# Editing an antibody against a bacterial RNA 2',3'-cyclic phosphodiesterase

An arginine at the end of a run of charged loop residues is the landmark of this site on a bacterial RNA 2',3'-cyclic phosphodiesterase. Both chains of the starting antibody Fv reach it.

Target: MYKVEEVAALRSFLAVELSREIEEGIRRIQEKLKRRVEGVRWLRPEGIHLTLKFLGEIDPDRIEEIVDKAQQAVKGIGPFEIRIKGGGGFPNTKNPRVIWLGVEDQGGLLRELQARVEKGLEELGFKREERDYTPHLTLGRLRTGRGKGGVAQAIKDMGDSDLGAMKIREIVLFQSQLKPSGAEYTKLRTIPLEDRGNPPARDQRDRG

Starting Fv: VH: QVQLQQSGTELKKPGASVKISCKATGYSFTDDFMEWIKQRPGHGLEWIGEIEPASGSTNYNENFKGKATFTANTSSNTVYMQLSSLTSEDSAVYYCARGLIIDPTLYWGQGTLVTVSA VL: DIVMTQSQKFMSTSVGDRVSVTCKASQNIDNNLAWYQEKPGQSPKTLIYSASKRESGVPDRFTGSASGTDFTLTITNVQSEDLAEYFCQQYYTASLTFGGGTKLEIK

Predicted starting complex, target first:
Amino acid sequence: MYKVEEVAALRSFLAVELSREIEEGIRRIQEKLKRRVEGVRWLRPEGIHLTLKFLGEIDPDRIEEIVDKAQQAVKGIGPFEIRIKGGGGFPNTKNPRVIWLGVEDQGGLLRELQARVEKGLEELGFKREERDYTPHLTLGRLRTGRGKGGVAQAIKDMGDSDLGAMKIREIVLFQSQLKPSGAEYTKLRTIPLEDRGNPPARDQRDRG
Amino acid sequence: QVQLQQSGTELKKPGASVKISCKATGYSFTDDFMEWIKQRPGHGLEWIGEIEPASGSTNYNENFKGKATFTANTSSNTVYMQLSSLTSEDSAVYYCARGLIIDPTLYWGQGTLVTVSA
Amino acid sequence: DIVMTQSQKFMSTSVGDRVSVTCKASQNIDNNLAWYQEKPGQSPKTLIYSASKRESGVPDRFTGSASGTDFTLTITNVQSEDLAEYFCQQYYTASLTFGGGTKLEIK
């Protein structure tokens, strides 16, 4: 007689998916960089997300409460644009560990959305990050002990990149699974951003 | 707030080895680097090296190559440092620390005291 | 390797005073400099990152500044709980290096 342990803790995070156009732009930049630098583990564009909050390993029974808080966080924020522009290296361009593209959040709605997500999930016991949110897209990670030659100039040349705008229409609760071939991602839930709400005294549904 | 829990105090004889664990909670373990630091009285702080848990890639301070070995178990969010061929000079407090990507300052574990004596 | 120098190993001060802990880098490190506080019996904890930005939860009386390769941690209105060792650390390059530390004694 054996007992089947219910173990399905889900390594999860909330994020924004990239548009197909931005993914293709990332692919083109990565191809250019590959010709100039060595020792970089390049991320596949399809696996690149704009992360809002990492949740860690969660019990599947908690998905509904997490989604409820995410739904509250998006209330009153309709679809909006961000621009994928600029780039660099973390912690610095000369000795980077990570090669990244920047996110222009004109109007601050991405940062406001992220702050609301942090607050809502803190109420469920998910600790807030210590640092301010810095939205970015990771293109590649330098392998330790390699990738130092030529990378600084390549990153400086990339710093003028402008992949254009994309519209954020939803946020997604993802599960990630690290496989030998890289991370795999599963959408657990999609939380759409809604158009601006009607004024309370003049709800359009009432006029019908 | 403690995000890293290290294994406890070790008492060892010269020539032995020791393996220190460091379990991470509350952050994206595979996205950040894990640093290891040695602290001896009167000798300040020495960076031993780092591991990227997602890939297993390591970078060692030259002074610790052959002394320290890092490994990671991503399913348990734990990294390990093994110190080999212990001598009295290896007696120290050893820290693991989360190295952030953007501004890779360190969020330190509680430390593990290793004492090596005949 | 980048050498980080804290020329004062010990400093003594009184509650309510202002004190400055200094750190010099052997080369340009941009703003890739952190300050840590290590209280007796506790592990180090981040006070300042990016040379001048306070970590979450750190009181306003701690400030960081830089001029070239000279970095300063200033503590105003010193409190008794500020008894600690303070050290700087550069993260400009992968061979992370630390200052020798400055022990602050509160009279």

That arginine is target R131. HC and LC mark the antibody's heavy and light chains, each numbered sequentially. All structures and binding changes here are computed, not measured. Each candidate is built on and compared with the reference, the best design so far.

## Candidate 1: HC Y107S, LC Y49A

Together, HC Y107S and LC Y49A are predicted to diminish binding sharply. HC Y107, in CDR-H3, hydrogen-bonds to target R131, while framework residue LC Y49 lies against it. Serine hardly reaches the arginine and alanine loses it, so the pair probably strips away its support.

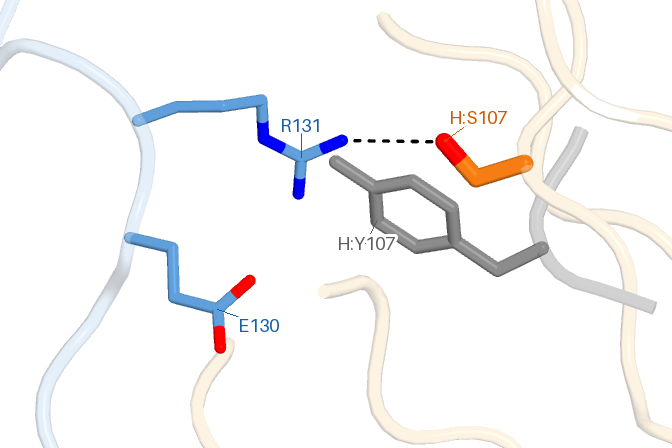
HC Y107S near target E130 and R131, with the old side chain gray, the new one orange and target residues blue. The close-ups each come from a single predicted structure, whose polar contacts are dashed; the discussion ignores those that don't recur across predictions.

## Candidate 2: HC Y107Q, LC Y49G

With HC Y107Q and LC Y49G, predicted affinity falls steeply. Glutamine rests against target R131 without the tyrosine's hydrogen bond, and glycine offers no contact. A longer polar side chain apparently cannot make up for two missing rings.

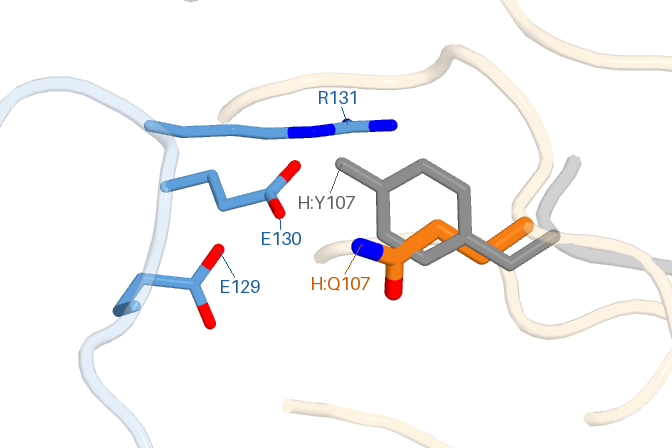
HC Y107Q beside target E129, E130 and R131.

## Candidate 3: HC S28D, HC D31E

Computed binding goes up with HC S28D and HC D31E, both in CDR-H1. HC D28 keeps serine's contact with target F54 and adds a salt bridge to target R11. HC E31 retains the backbone hydrogen bond to target R141, and its longer side chain now pairs with that arginine's charge. Either edit could be responsible, and both enter the reference.

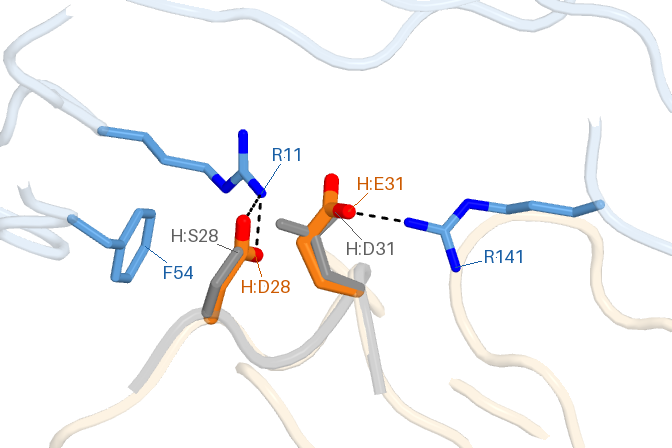
HC S28D and D31E with target R11, F54 and R141.

## Candidate 4: HC I102F, LC Y49L

HC I102F plus LC Y49L is far less likely to bind, by the model. In CDR-H3, isoleucine sits against target F90 and T134, whereas phenylalanine meets target F90 and H136. Leucine loses tyrosine's contact with target R131. The antibody shifts, breaking the salt bridges from HC E31 to target R141 and HC E35 to target R97. Extra bulk, lost support or both could explain it.

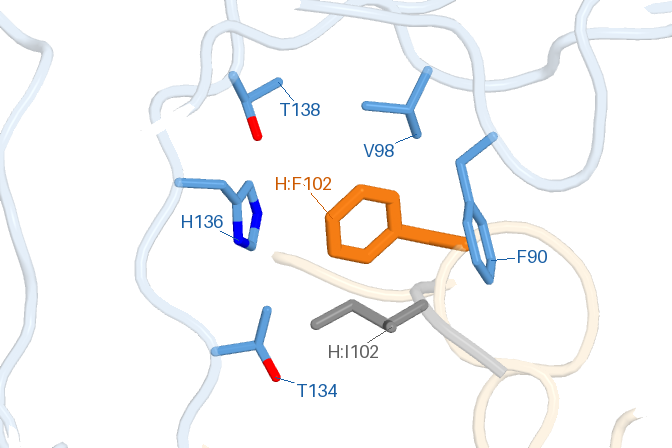
HC I102F among target F90, V98, T134, H136 and T138.

## Candidate 5: HC R98G, LC Y49W

Pairing HC R98G with LC Y49W sends computed binding far down. HC R98 only grazes target E129, but glycine there may loosen the base of CDR-H3: HC I102 and HC P104 lose target F90 and P91, respectively. Tryptophan, though aromatic, makes no lasting contact with target R131. A new salt bridge from HC D103 to that arginine does not compensate.

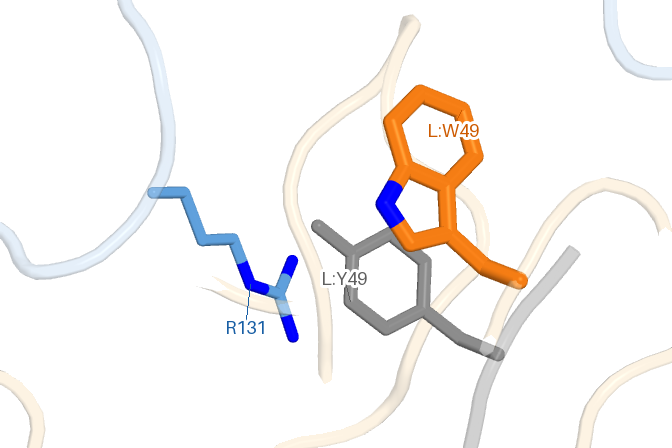
LC Y49W and target R131.

## Candidate 6: HC S57D, HC P104Y

HC S57D and HC P104Y are predicted to boost binding. In CDR-H2, a serine that merely brushes target R143 and T144 becomes an aspartate paired with target R41. In CDR-H3, proline's contact with target P91 gives way to a tyrosine that lies against target R97 and hydrogen-bonds to it. HC D103 also trades its backbone hydrogen bond to target R131 for a salt bridge. Acids and aromatic rings both suit arginine, and the two edits are carried forward.

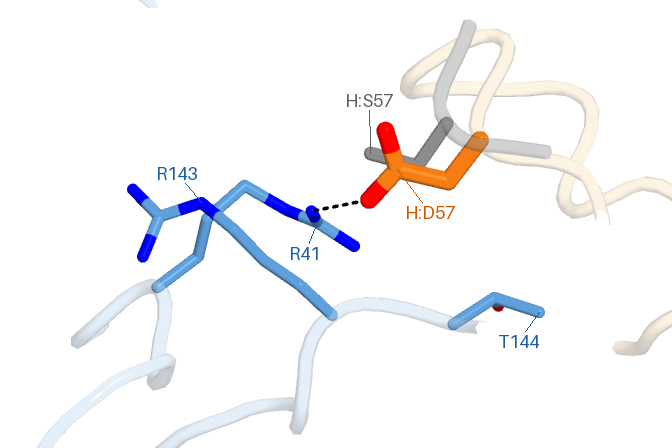
HC S57D near target R41, R143 and T144.

## Candidate 7: HC E31S, LC Y49R

Predicted affinity falls with HC E31S and LC Y49R. Serine preserves the backbone hydrogen bond to target R141 but gives up the salt bridge. LC R49 still lies against target R131, now placing two positive charges together. Repulsion is a plausible cause, though the edits are not separated.

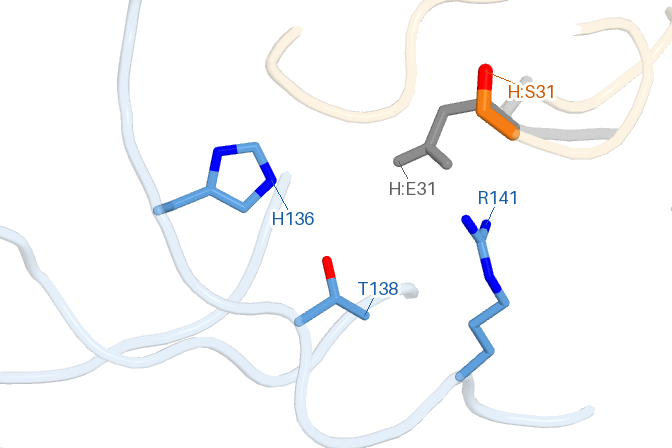
HC E31S with target H136, T138 and R141.

## Candidate 8: HC T30I, LC E55D

HC T30I with LC E55D leaves computed binding essentially level. In CDR-H1, threonine's hydrogen bond to target R11 and contact with target L178 become simple packing against R11. In CDR-L2, the shorter acid still pairs with target R131 and still sits near the like charge of target E130. The reference stays.

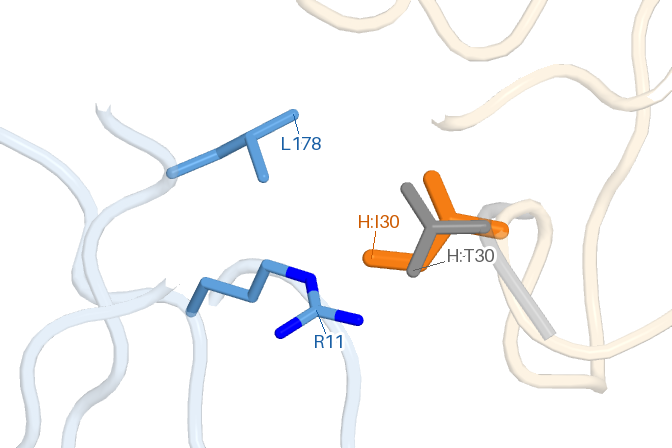
HC T30I beside target R11 and L178.

## Candidate 9: HC E31M, HC Y104F

After HC E31M and HC Y104F, the antibody is about as likely to bind, by the model. Methionine keeps only the backbone hydrogen bond to target R141. Phenylalanine loses the hydrogen bond to target R97 but lies against both it and target P91. Unless the effects cancel, neither that salt bridge nor the hydroxyl is essential, which casts more suspicion on LC Y49R in candidate 7. Neither edit is kept.

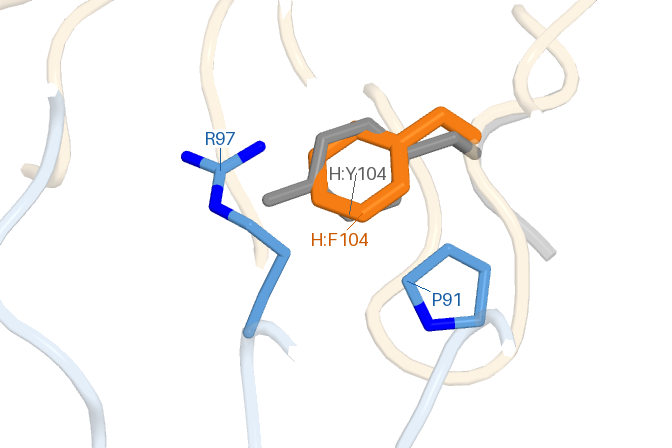
HC Y104F with target P91 and R97.

## Candidate 10: HC I101L, LC T93I

Predicted affinity holds steady with HC I101L and LC T93I. Leucine in CDR-H3 keeps isoleucine's contact with target V98 and also touches target F90, so either shape seems to suit this hydrophobic patch. LC position 93, in CDR-L3, only skims target N95 before and after. The reference is unchanged.

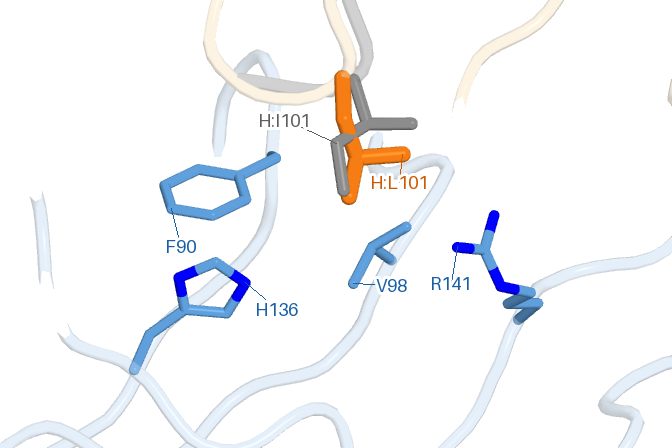
HC I101L among target F90, V98, H136 and R141.

## Candidate 11: HC E52D, HC G99A

For HC E52D with HC G99A, predicted affinity rises. In CDR-H2, glutamate bridges target R41 and R141, while aspartate pairs only with R141. HC S55 exchanges its hydrogen bond to target R41 for packing, and HC F33 gains contact with target V98 and R141. HC position 99 has no lasting target contact either way. The shorter acid may allow closer seating, or alanine may stiffen CDR-H3, but the contacts do not settle it. Both edits join the reference.

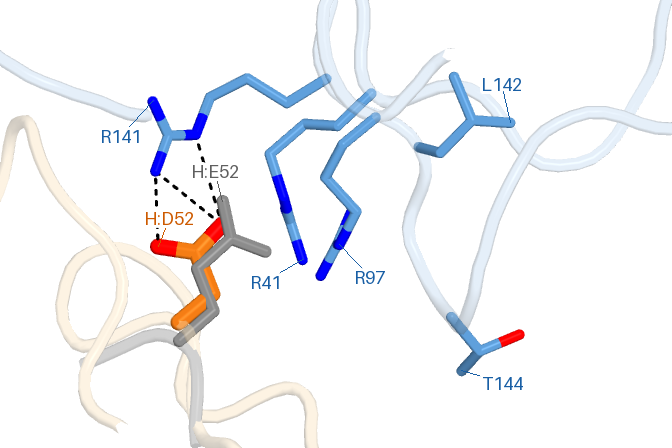
HC E52D with target R41, R97, R141, L142 and T144.

## Candidate 12: HC T105K, LC N32S

HC T105K and LC N32S make binding less likely, by the model. Threonine in CDR-H3 touches and hydrogen-bonds to target R131, whereas lysine, itself positive, scarcely meets it. In CDR-L1, asparagine does the same for target N92, which serine hardly reaches. Either lost hydrogen bond could matter.

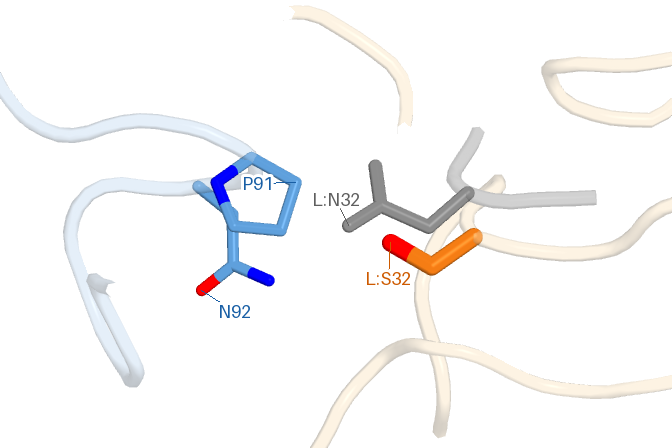
LC N32S near target P91 and N92.

## Candidate 13: HC S55G, HC I102L

Little changes in computed binding with HC S55G and HC I102L. Glycine gives up most of serine's contact with target R41, apparently at little cost. Leucine sits against target F90 and T134 just as isoleucine does, suggesting that a similarly sized aliphatic side chain is enough. Neither edit is adopted.

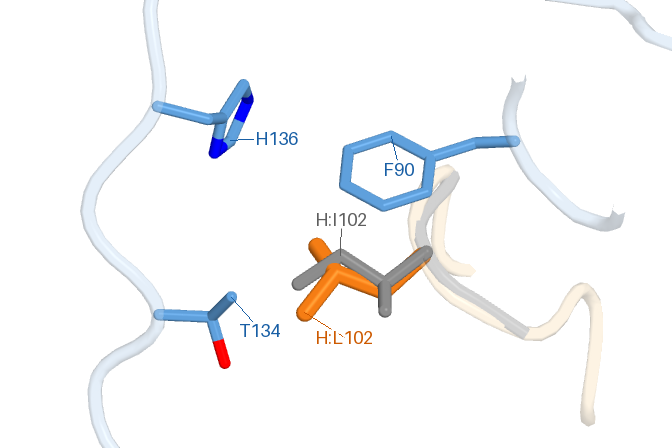
HC I102L with target F90, T134 and H136.

## Candidate 14: HC F29L, HC T105I

Combining HC F29L and HC T105I is predicted to diminish binding greatly. HC position 29 hardly contacts target R11 in either form, though its ring may support CDR-H1 from within. Isoleucine lacks threonine's hydroxyl and loses target R131. Contacts with target R143, F90 and N92 also disappear elsewhere, so the disturbance seems to spread.

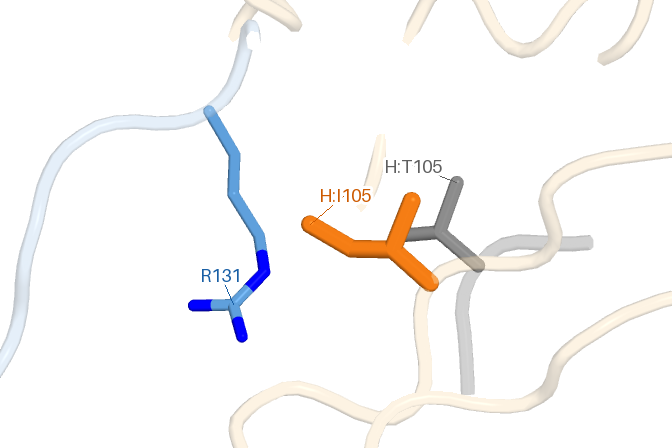
HC T105I and target R131.

## The best design and what the target wants

Candidate 11 is the overall best, carrying HC S28D, D31E, E52D, S57D, G99A and P104Y. Its predicted affinity is far above the start's, and its interface is confidently modelled.

Final Fv: VH: QVQLQQSGTELKKPGASVKISCKATGYDFTEDFMEWIKQRPGHGLEWIGEIDPASGDTNYNENFKGKATFTANTSSNTVYMQLSSLTSEDSAVYYCARALIIDYTLYWGQGTLVTVSA VL: DIVMTQSQKFMSTSVGDRVSVTCKASQNIDNNLAWYQEKPGQSPKTLIYSASKRESGVPDRFTGSASGTDFTLTITNVQSEDLAEYFCQQYYTASLTFGGGTKLEIK

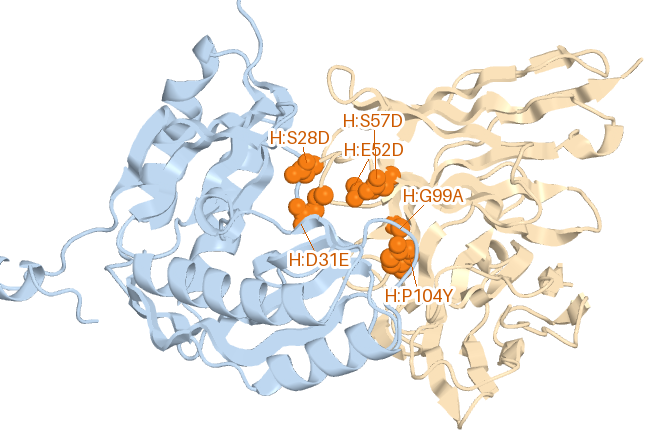
The final complex, with the target pale blue, the binder pale orange and side chains that differ from the start as orange spheres.

The predictions favor meeting this site's arginines with acids and aromatic rings. HC D57 pairs with target R41, HC D52 with target R141, and HC E50 with target R97, which also rests against HC F33 and an aromatic at HC 104. The CDR-H1 acids are less certain, since their salt bridges are absent from the final model.

Around target R131, the predictions favor keeping LC Y49, the hydrogen bonds of HC T105 and HC Y107, and acids at HC 103 and LC 55. Every candidate altering one of those tyrosines or the threonine loses predicted affinity, although always alongside a second edit.

The hydrophobic patch at target F90 and V98 suits isoleucine or leucine at HC 101 and 102, while LC N32 and LC Y92 supply hydrogen bonds to target N92. The modelled losses argue against positive charge beside target R131, a bulky ring at HC 102, and casual changes to possible loop supports such as HC F29 and HC R98.